Designing a minibinder against an MpsC domain

The chemical problem at this site was to cover a greasy, largely helical surface while accommodating the charged side chains beside it. Leucine, isoleucine, valine and tyrosine offered surface to bury, but nearby glutamates and an aspartate needed water or polar partners. The target was a Bacillota protein containing the MpsC domain of the Na+-translocating membrane potential-generating system, and the binder had 64 residues. All structures and binding changes described here were computed, and none was observed experimentally.

Target sequence: MSEADFEYQEKIRRLAVKIVKHYRGKGPENVKVKLDNESQITIEIKGILSSLSEILLKEGAADLVTEYWKVLKPYLERGFMEEMIETVGCRFSYSWRLCDLNHEGRSVIIQLNKSV

Starting binder: MEKVDLEKVPLSDILIGDDYAFAVFRFDGQLQAPVLRSKESRDRAIEILQRYGAEVLYLSENAQ

The two are predicted to dock like this:
Amino acid sequence: MSEADFEYQEKIRRLAVKIVKHYRGKGPENVKVKLDNESQITIEIKGILSSLSEILLKEGAADLVTEYWKVLKPYLERGFMEEMIETVGCRFSYSWRLCDLNHEGRSVIIQLNKSV
Amino acid sequence: MEKVDLEKVPLSDILIGDDYAFAVFRFDGQLQAPVLRSKESRDRAIEILQRYGAEVLYLSENAQ
């Protein structure tokens, strides 16, 4: 992997951390960025849930966590689009997938596909 | 009761402009505001979270 590719990945990773911290109040546990190919980037964010949400899950209130995530998700998506477009350098489509709330490493997978 | 500056709460734009039930908590040295769709859901969250030491600083007035 080239030095330029590493710096590009790190710029995307830092921006993702900033976006999550801005919208949920605390940075994520981990962000991994993969430059899959010329048109596709995968971002995995672990530790997306706040400490309060983790307590709610522990106490069996996953319904409340899901309810909050549904409110939070569109704001994260909007902030992500608005902040990331300049760094990516073009318009893109994306998909967001929240991994199973019952497994450790509760995470979001974001797949960016650059548009033409 | 401590006054809360809602503009300093994460997601303040959501809290001001939407019809959601929320409470602002101080927990682990940070302000956090889980946003829920009903006062019933918010009150369930408060009961649980207070047992873990979350301090309620503010309750929304505009919940459905």

Initially, the binder's second strand lay along target Leu52, Leu64, Tyr68 and Val71, while its second helix covered target Ile55 and Leu56 and reached Glu59 and Asp63. Each candidate was made by mutating the current lead, the best binder so far, beginning with this design.

The first candidate, Ala45Ser/Ile48Lys, was predicted to reduce affinity greatly. In the binder's second helix, Ile48 had packed against target Leu56 and Glu59, while Ala45 grazed Leu56 and Leu64. The variant had no reliable bound arrangement. Placing a hydroxyl and a charge near leucines was a plausible cause, although neither mutation was tested alone.

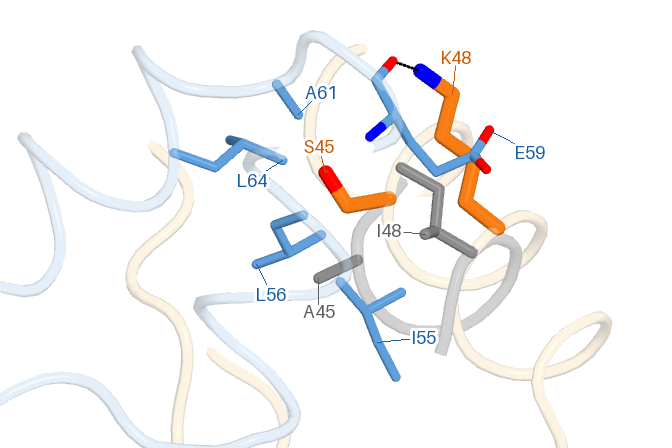
Ala45Ser/Ile48Lys near target Leu56, Glu59 and Leu64, with old side chains gray, new ones orange and target residues blue. In every panel, a dashed line is a polar contact in that particular model; some don't hold up in repeat predictions, and the text doesn't count them.

With Tyr52Phe, in the same helix, predicted binding stayed about the same. Phenylalanine kept the packing against target Ile55 and Glu59 but lost the contact with Lys58 and the hydrogen bond to Glu59. The hydroxyl apparently added little, perhaps because water could satisfy the glutamate equally well.

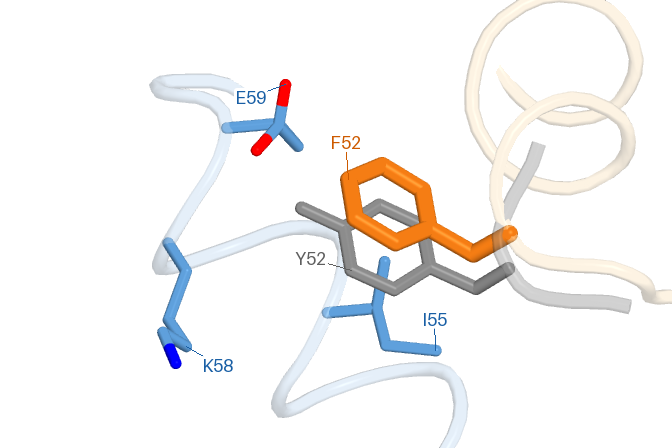
Tyr52Phe beside target Ile55, Lys58 and Glu59.

Val35Leu/Arg37Tyr was expected to leave the complex essentially unchanged. On the second strand, leucine covered target Tyr68 and Val71 as valine had. In the following loop, tyrosine added contact with target Val71 and retained the backbone hydrogen bond to Glu67, which needed no particular side chain.

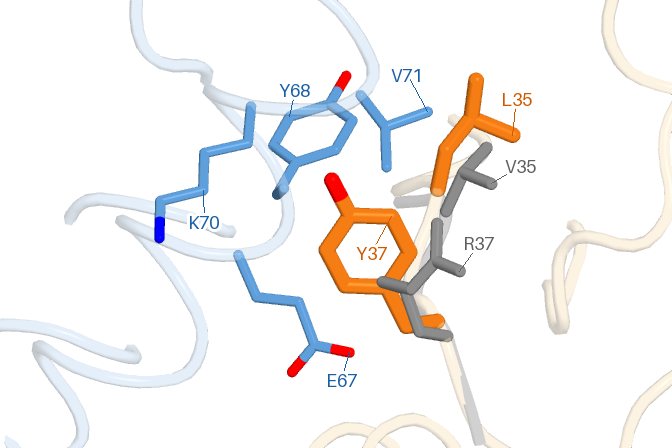
Val35Leu/Arg37Tyr with target Glu67, Tyr68 and Val71.

Judged against the current lead, Ile14Met/Gln32Tyr had a looser modelled hold. In the first helix, methionine met target Tyr23 in place of Tyr75, which binder Ile16 picked up. On the second strand, tyrosine replaced glutamine's hydrogen bonds to target Ser50 and Ser51 with packing on Ser50. Binder Pro34, Val35 and Leu36 also lost contacts, suggesting a less well seated strand, but the blame could not be divided between the mutations.

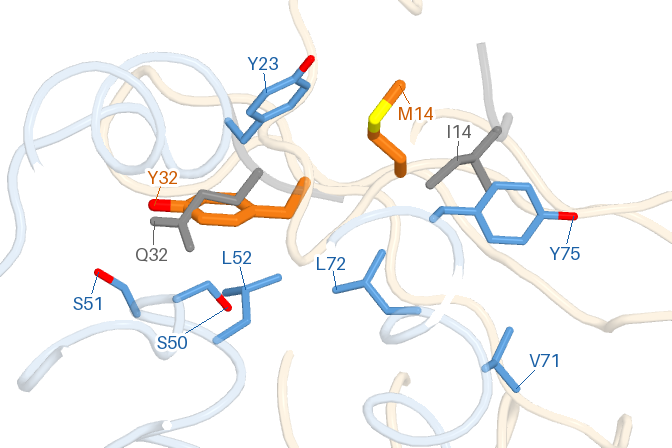
Ile14Met/Gln32Tyr with target Tyr23, Ser50, Ser51, Leu52 and Tyr75.

Phe27Ser/Arg37Asn was computed to lower affinity sharply, and no convincing complex emerged. Phe27, on the first strand, had covered target Ser51, Leu52 and Ile55, a patch that serine was too small and polar to fill. Since position 37 had already accepted tyrosine, losing the ring seemed the likelier cause, though it was not isolated.

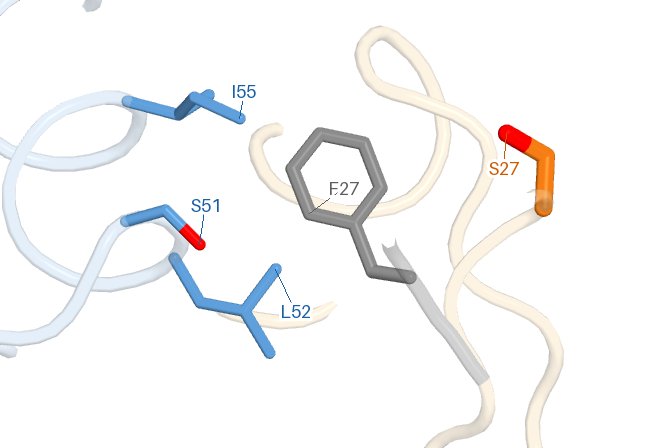
Phe27Ser, laid onto the earlier design's pose, beside target Ser51, Leu52 and Ile55.

For Pro34Ile, predicted binding improved, and this candidate became the current lead. Isoleucine touched the same target residues as proline, Leu52 and Tyr68. Around it, binder Ala33 gained a backbone hydrogen bond to Tyr68 and Ala45 settled against Leu56, while Gln32 lost its bond to Ser50. Proline lacks a backbone NH and fits strands poorly, so replacing it may have let this strand sit better.

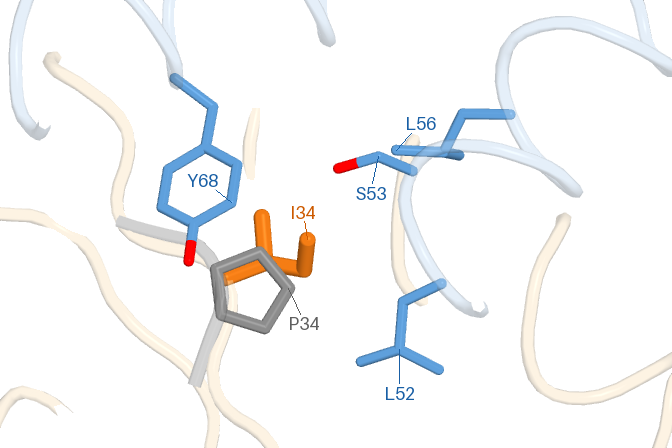
Pro34Ile with target Leu52, Ser53, Leu56 and Tyr68.

Phe25His/Val35Ile was expected to make little difference to the complex. Histidine, on the first strand, still lay against target Leu52, and isoleucine still covered Tyr68 and Val71. Binder Ile34 reached target Leu56, while Ala33 lost its hydrogen bond. Similar shapes seemed sufficient, and the Pro34Ile lead stayed.

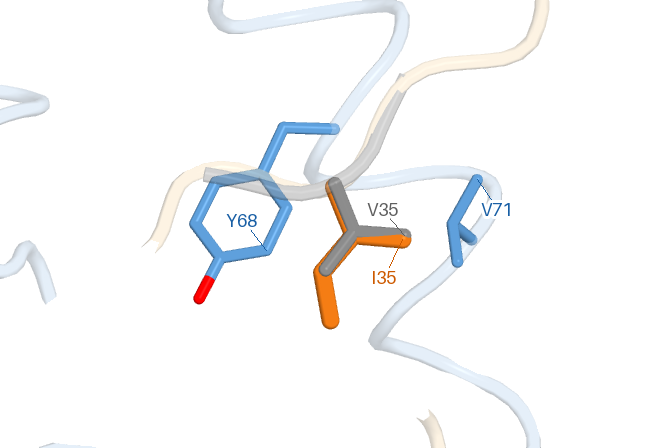
Val35Ile against target Tyr68 and Val71.

The modelled grip of Arg37Thr was neither firmer nor looser. Threonine gave up the contact that arginine made with target Val71 in this lead, kept the backbone bond to Glu67 and added another hydrogen bond to that glutamate. The main chain again appeared to matter more than the side chain.

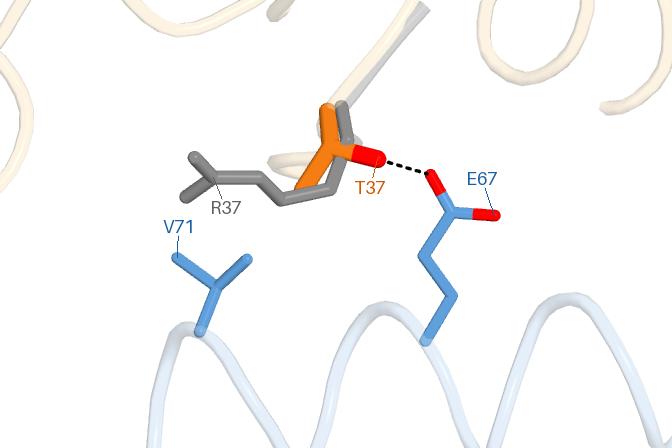
Arg37Thr near target Glu67 and Val71.

Arg44Gln, in the second helix, was predicted to be roughly neutral for affinity. Arginine had formed a salt bridge with target Asp63 and packed on Leu64, whereas glutamine merely brushed Leu64. Salt bridges near solvent often barely repay the cost of shedding water, which could explain the indifference.

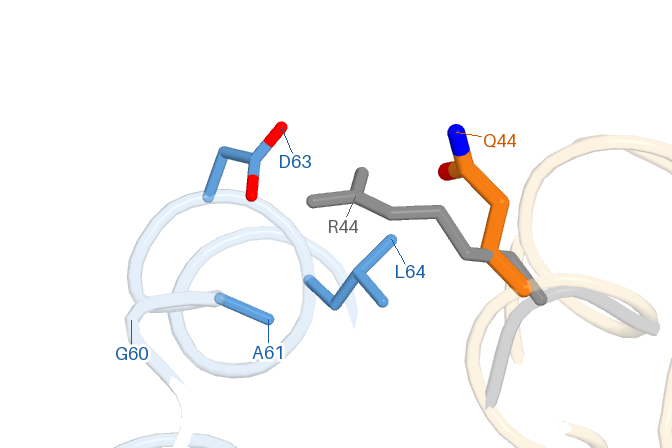
Arg44Gln near target Asp63 and Leu64.

With Val35Ile/Tyr52Asn, computed binding remained close to that of the current lead. Isoleucine preserved the contacts with target Tyr68 and Val71. Asparagine lost target Lys58 but still touched Ile55 and hydrogen-bonded to Glu59, suggesting that a ring was unnecessary there. Binder Ala45 slipped off target Leu56 without evident cost.

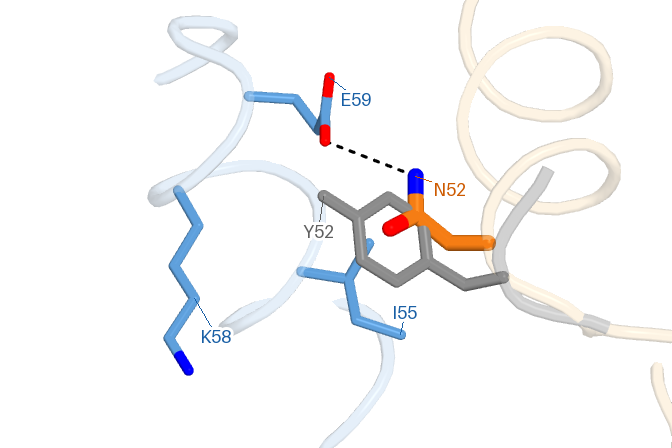
Tyr52Asn with target Ile55, Lys58 and Glu59.

Tyr52Phe, now made alongside Ile34, was expected to leave the complex about as stable. As before, the ring stayed against target Ile55 and Glu59, while the Lys58 contact and the hydrogen bond disappeared. The hydroxyl looked dispensable in both backgrounds.

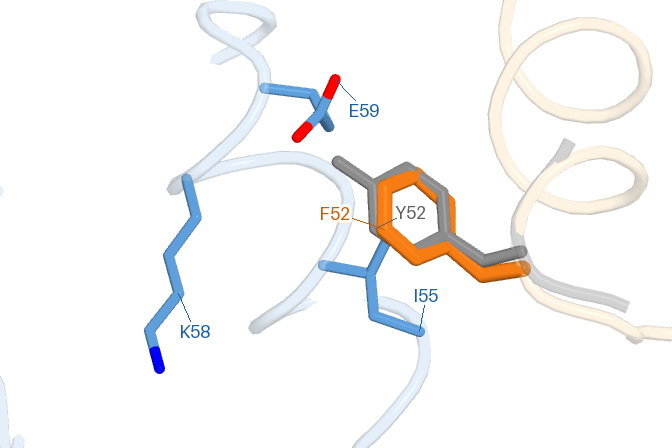
Tyr52Phe near target Ile55, Lys58 and Glu59.

Against the current lead, Tyr52Arg held on about equally well in the prediction. Arginine packed on target Ile55, lost Lys58 and exchanged the hydrogen bond to Glu59 for a salt bridge. A complementary charge brought no clear reward, consistent with a site open to water.

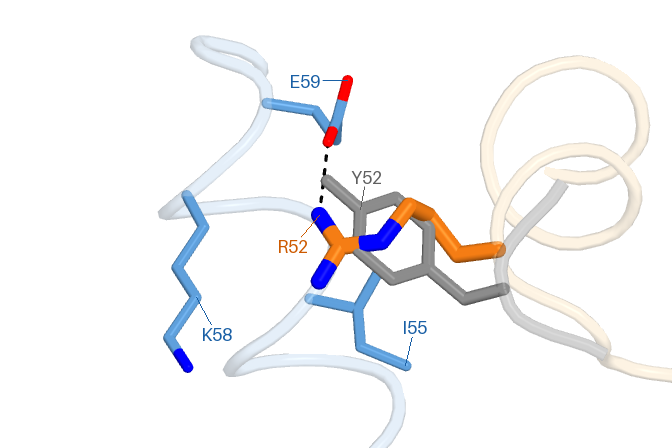
Tyr52Arg beside target Ile55, Lys58 and Glu59.

Tyr52Asn alone was also computed to be about neutral for affinity. The small amide retained the packing on target Ile55 and the hydrogen bond to Glu59, without reaching Lys58. This made it unlikely that Val35Ile had been masking a penalty earlier.

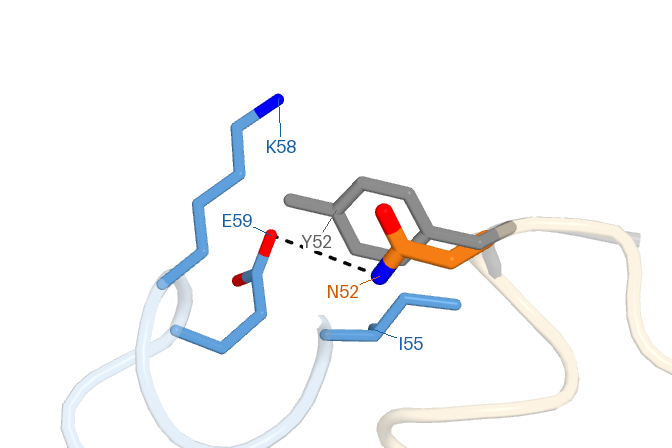
Tyr52Asn on its own, with target Ile55, Lys58 and Glu59.

For Gln32Tyr/Ile34Tyr, predicted binding scarcely moved. Tyr34 kept target Leu52 and Tyr68, reached Leu56 and hydrogen-bonded to Ser53. Tyr32 traded the bond to target Ser51 for packing on Ser50, and binder Tyr52 lost touch with target Lys58. The strand accommodated both rings, although a gain at one position might have hidden a loss at the other.

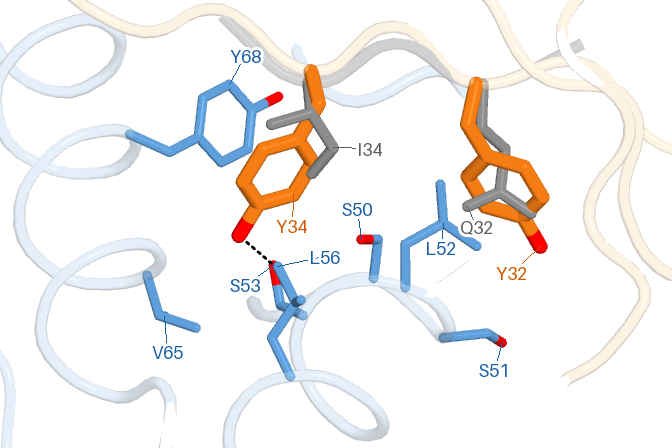
Gln32Tyr/Ile34Tyr among target Ser50, Ser51, Leu52, Ser53, Leu56 and Tyr68.

Asp13Lys/Tyr20Gln was expected to have little effect on the complex. In the first helix, lysine abandoned aspartate's hydrogen bond to target Tyr23 and found no lasting partner. Glutamine, in a loop, only skimmed target Val71, where tyrosine had packed. Both contacts were probably peripheral, and the current lead was retained.

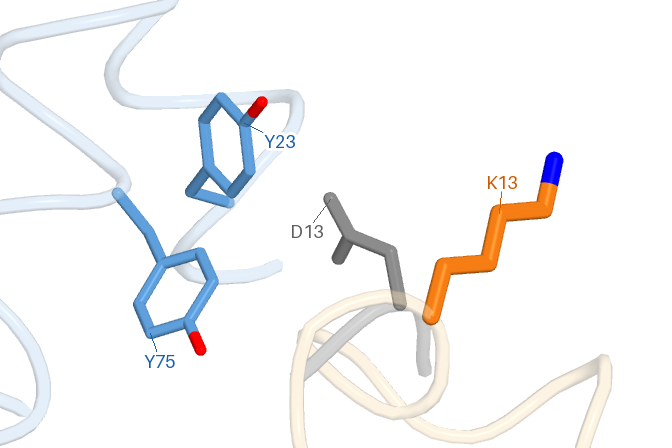
Asp13Lys near target Tyr23 and Tyr75.

Gln30Arg/Ala33Pro had a firmer predicted hold and became the current lead. On the second strand, Gln30 had hardly reached target Gly25, whereas arginine packed on it and hydrogen-bonded to the backbone of Arg24. Proline kept the backbone bond to target Tyr68, necessarily through its carbonyl. Binder Leu11 shifted from target Tyr23 to Tyr75, and Ile14 gained Val71. Arginine's reach, proline's stiffness or both could have helped.

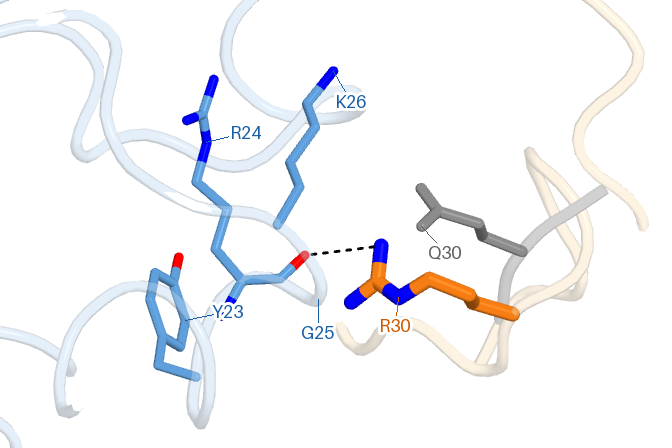
Gln30Arg beside target Tyr23, Arg24, Gly25 and Lys26.

Asp28Pro/Leu36His was predicted to reduce affinity. On the second strand, Leu36 had nestled among target Leu64, Glu67 and Tyr68; histidine gained a hydrogen bond to Glu67 but lost Tyr68. Loop position 28 only grazed target Ser51 with either residue, yet nearby binder Arg30 lost its hold on target Arg24 and Gly25, and Leu11 returned to Tyr23. Either a polar ring among greasy neighbors or a distorted loop could have been responsible.

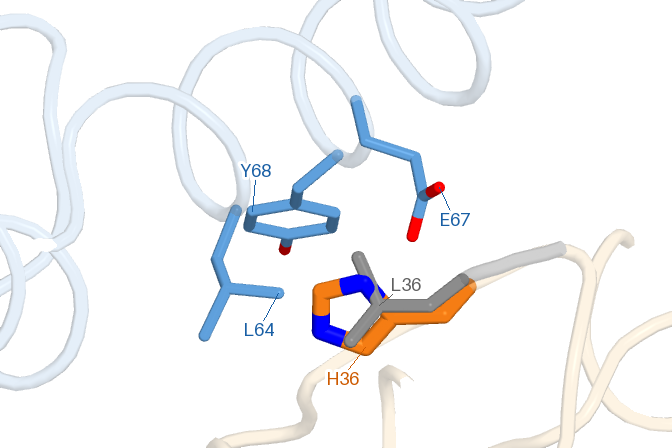
Leu36His with target Leu64, Glu67 and Tyr68.

The best design overall therefore carried Gln30Arg/Ala33Pro/Pro34Ile. It was predicted to bind far better than the starting design, with a confidently modelled interface.

Final binder: MEKVDLEKVPLSDILIGDDYAFAVFRFDGRLQPIVLRSKESRDRAIEILQRYGAEVLYLSENAQ

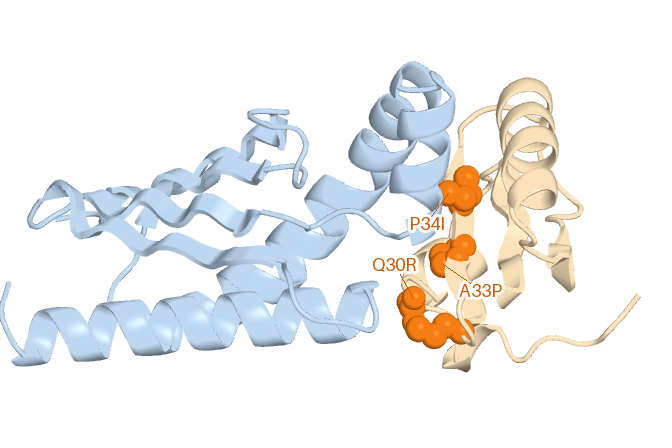
The final complex, with the target pale blue, the binder pale orange and the side chains that differ from the start as orange spheres.

Taken together, the predictions favored nonpolar cover for target Leu52, Ile55, Leu56, Leu64, Tyr68 and Val71. Binder Phe27, Ile34, Leu36 and Ile48 supplied much of it, with an aliphatic residue at 35 and small Ala45 alongside. Leu11 and Ile14 covered target Tyr75, and Leu49 lay on Leu52, Ile55 and Leu56, though positions 11 and 49 were never varied. Position 34 favored a strand-friendly hydrophobic residue over proline, while proline at 33 succeeded together with an arginine at 30 that reached the target's backbone.

The predictions were largely indifferent to the side chains at 44 and 52, and accepted tyrosine or threonine at 37, so adding polar contacts to the target's acids offered little. They argued against polar replacements at 27, 36, 45 and 48, proline at 28, and methionine at 14 combined with tyrosine at 32, although each of these warnings came from paired mutations.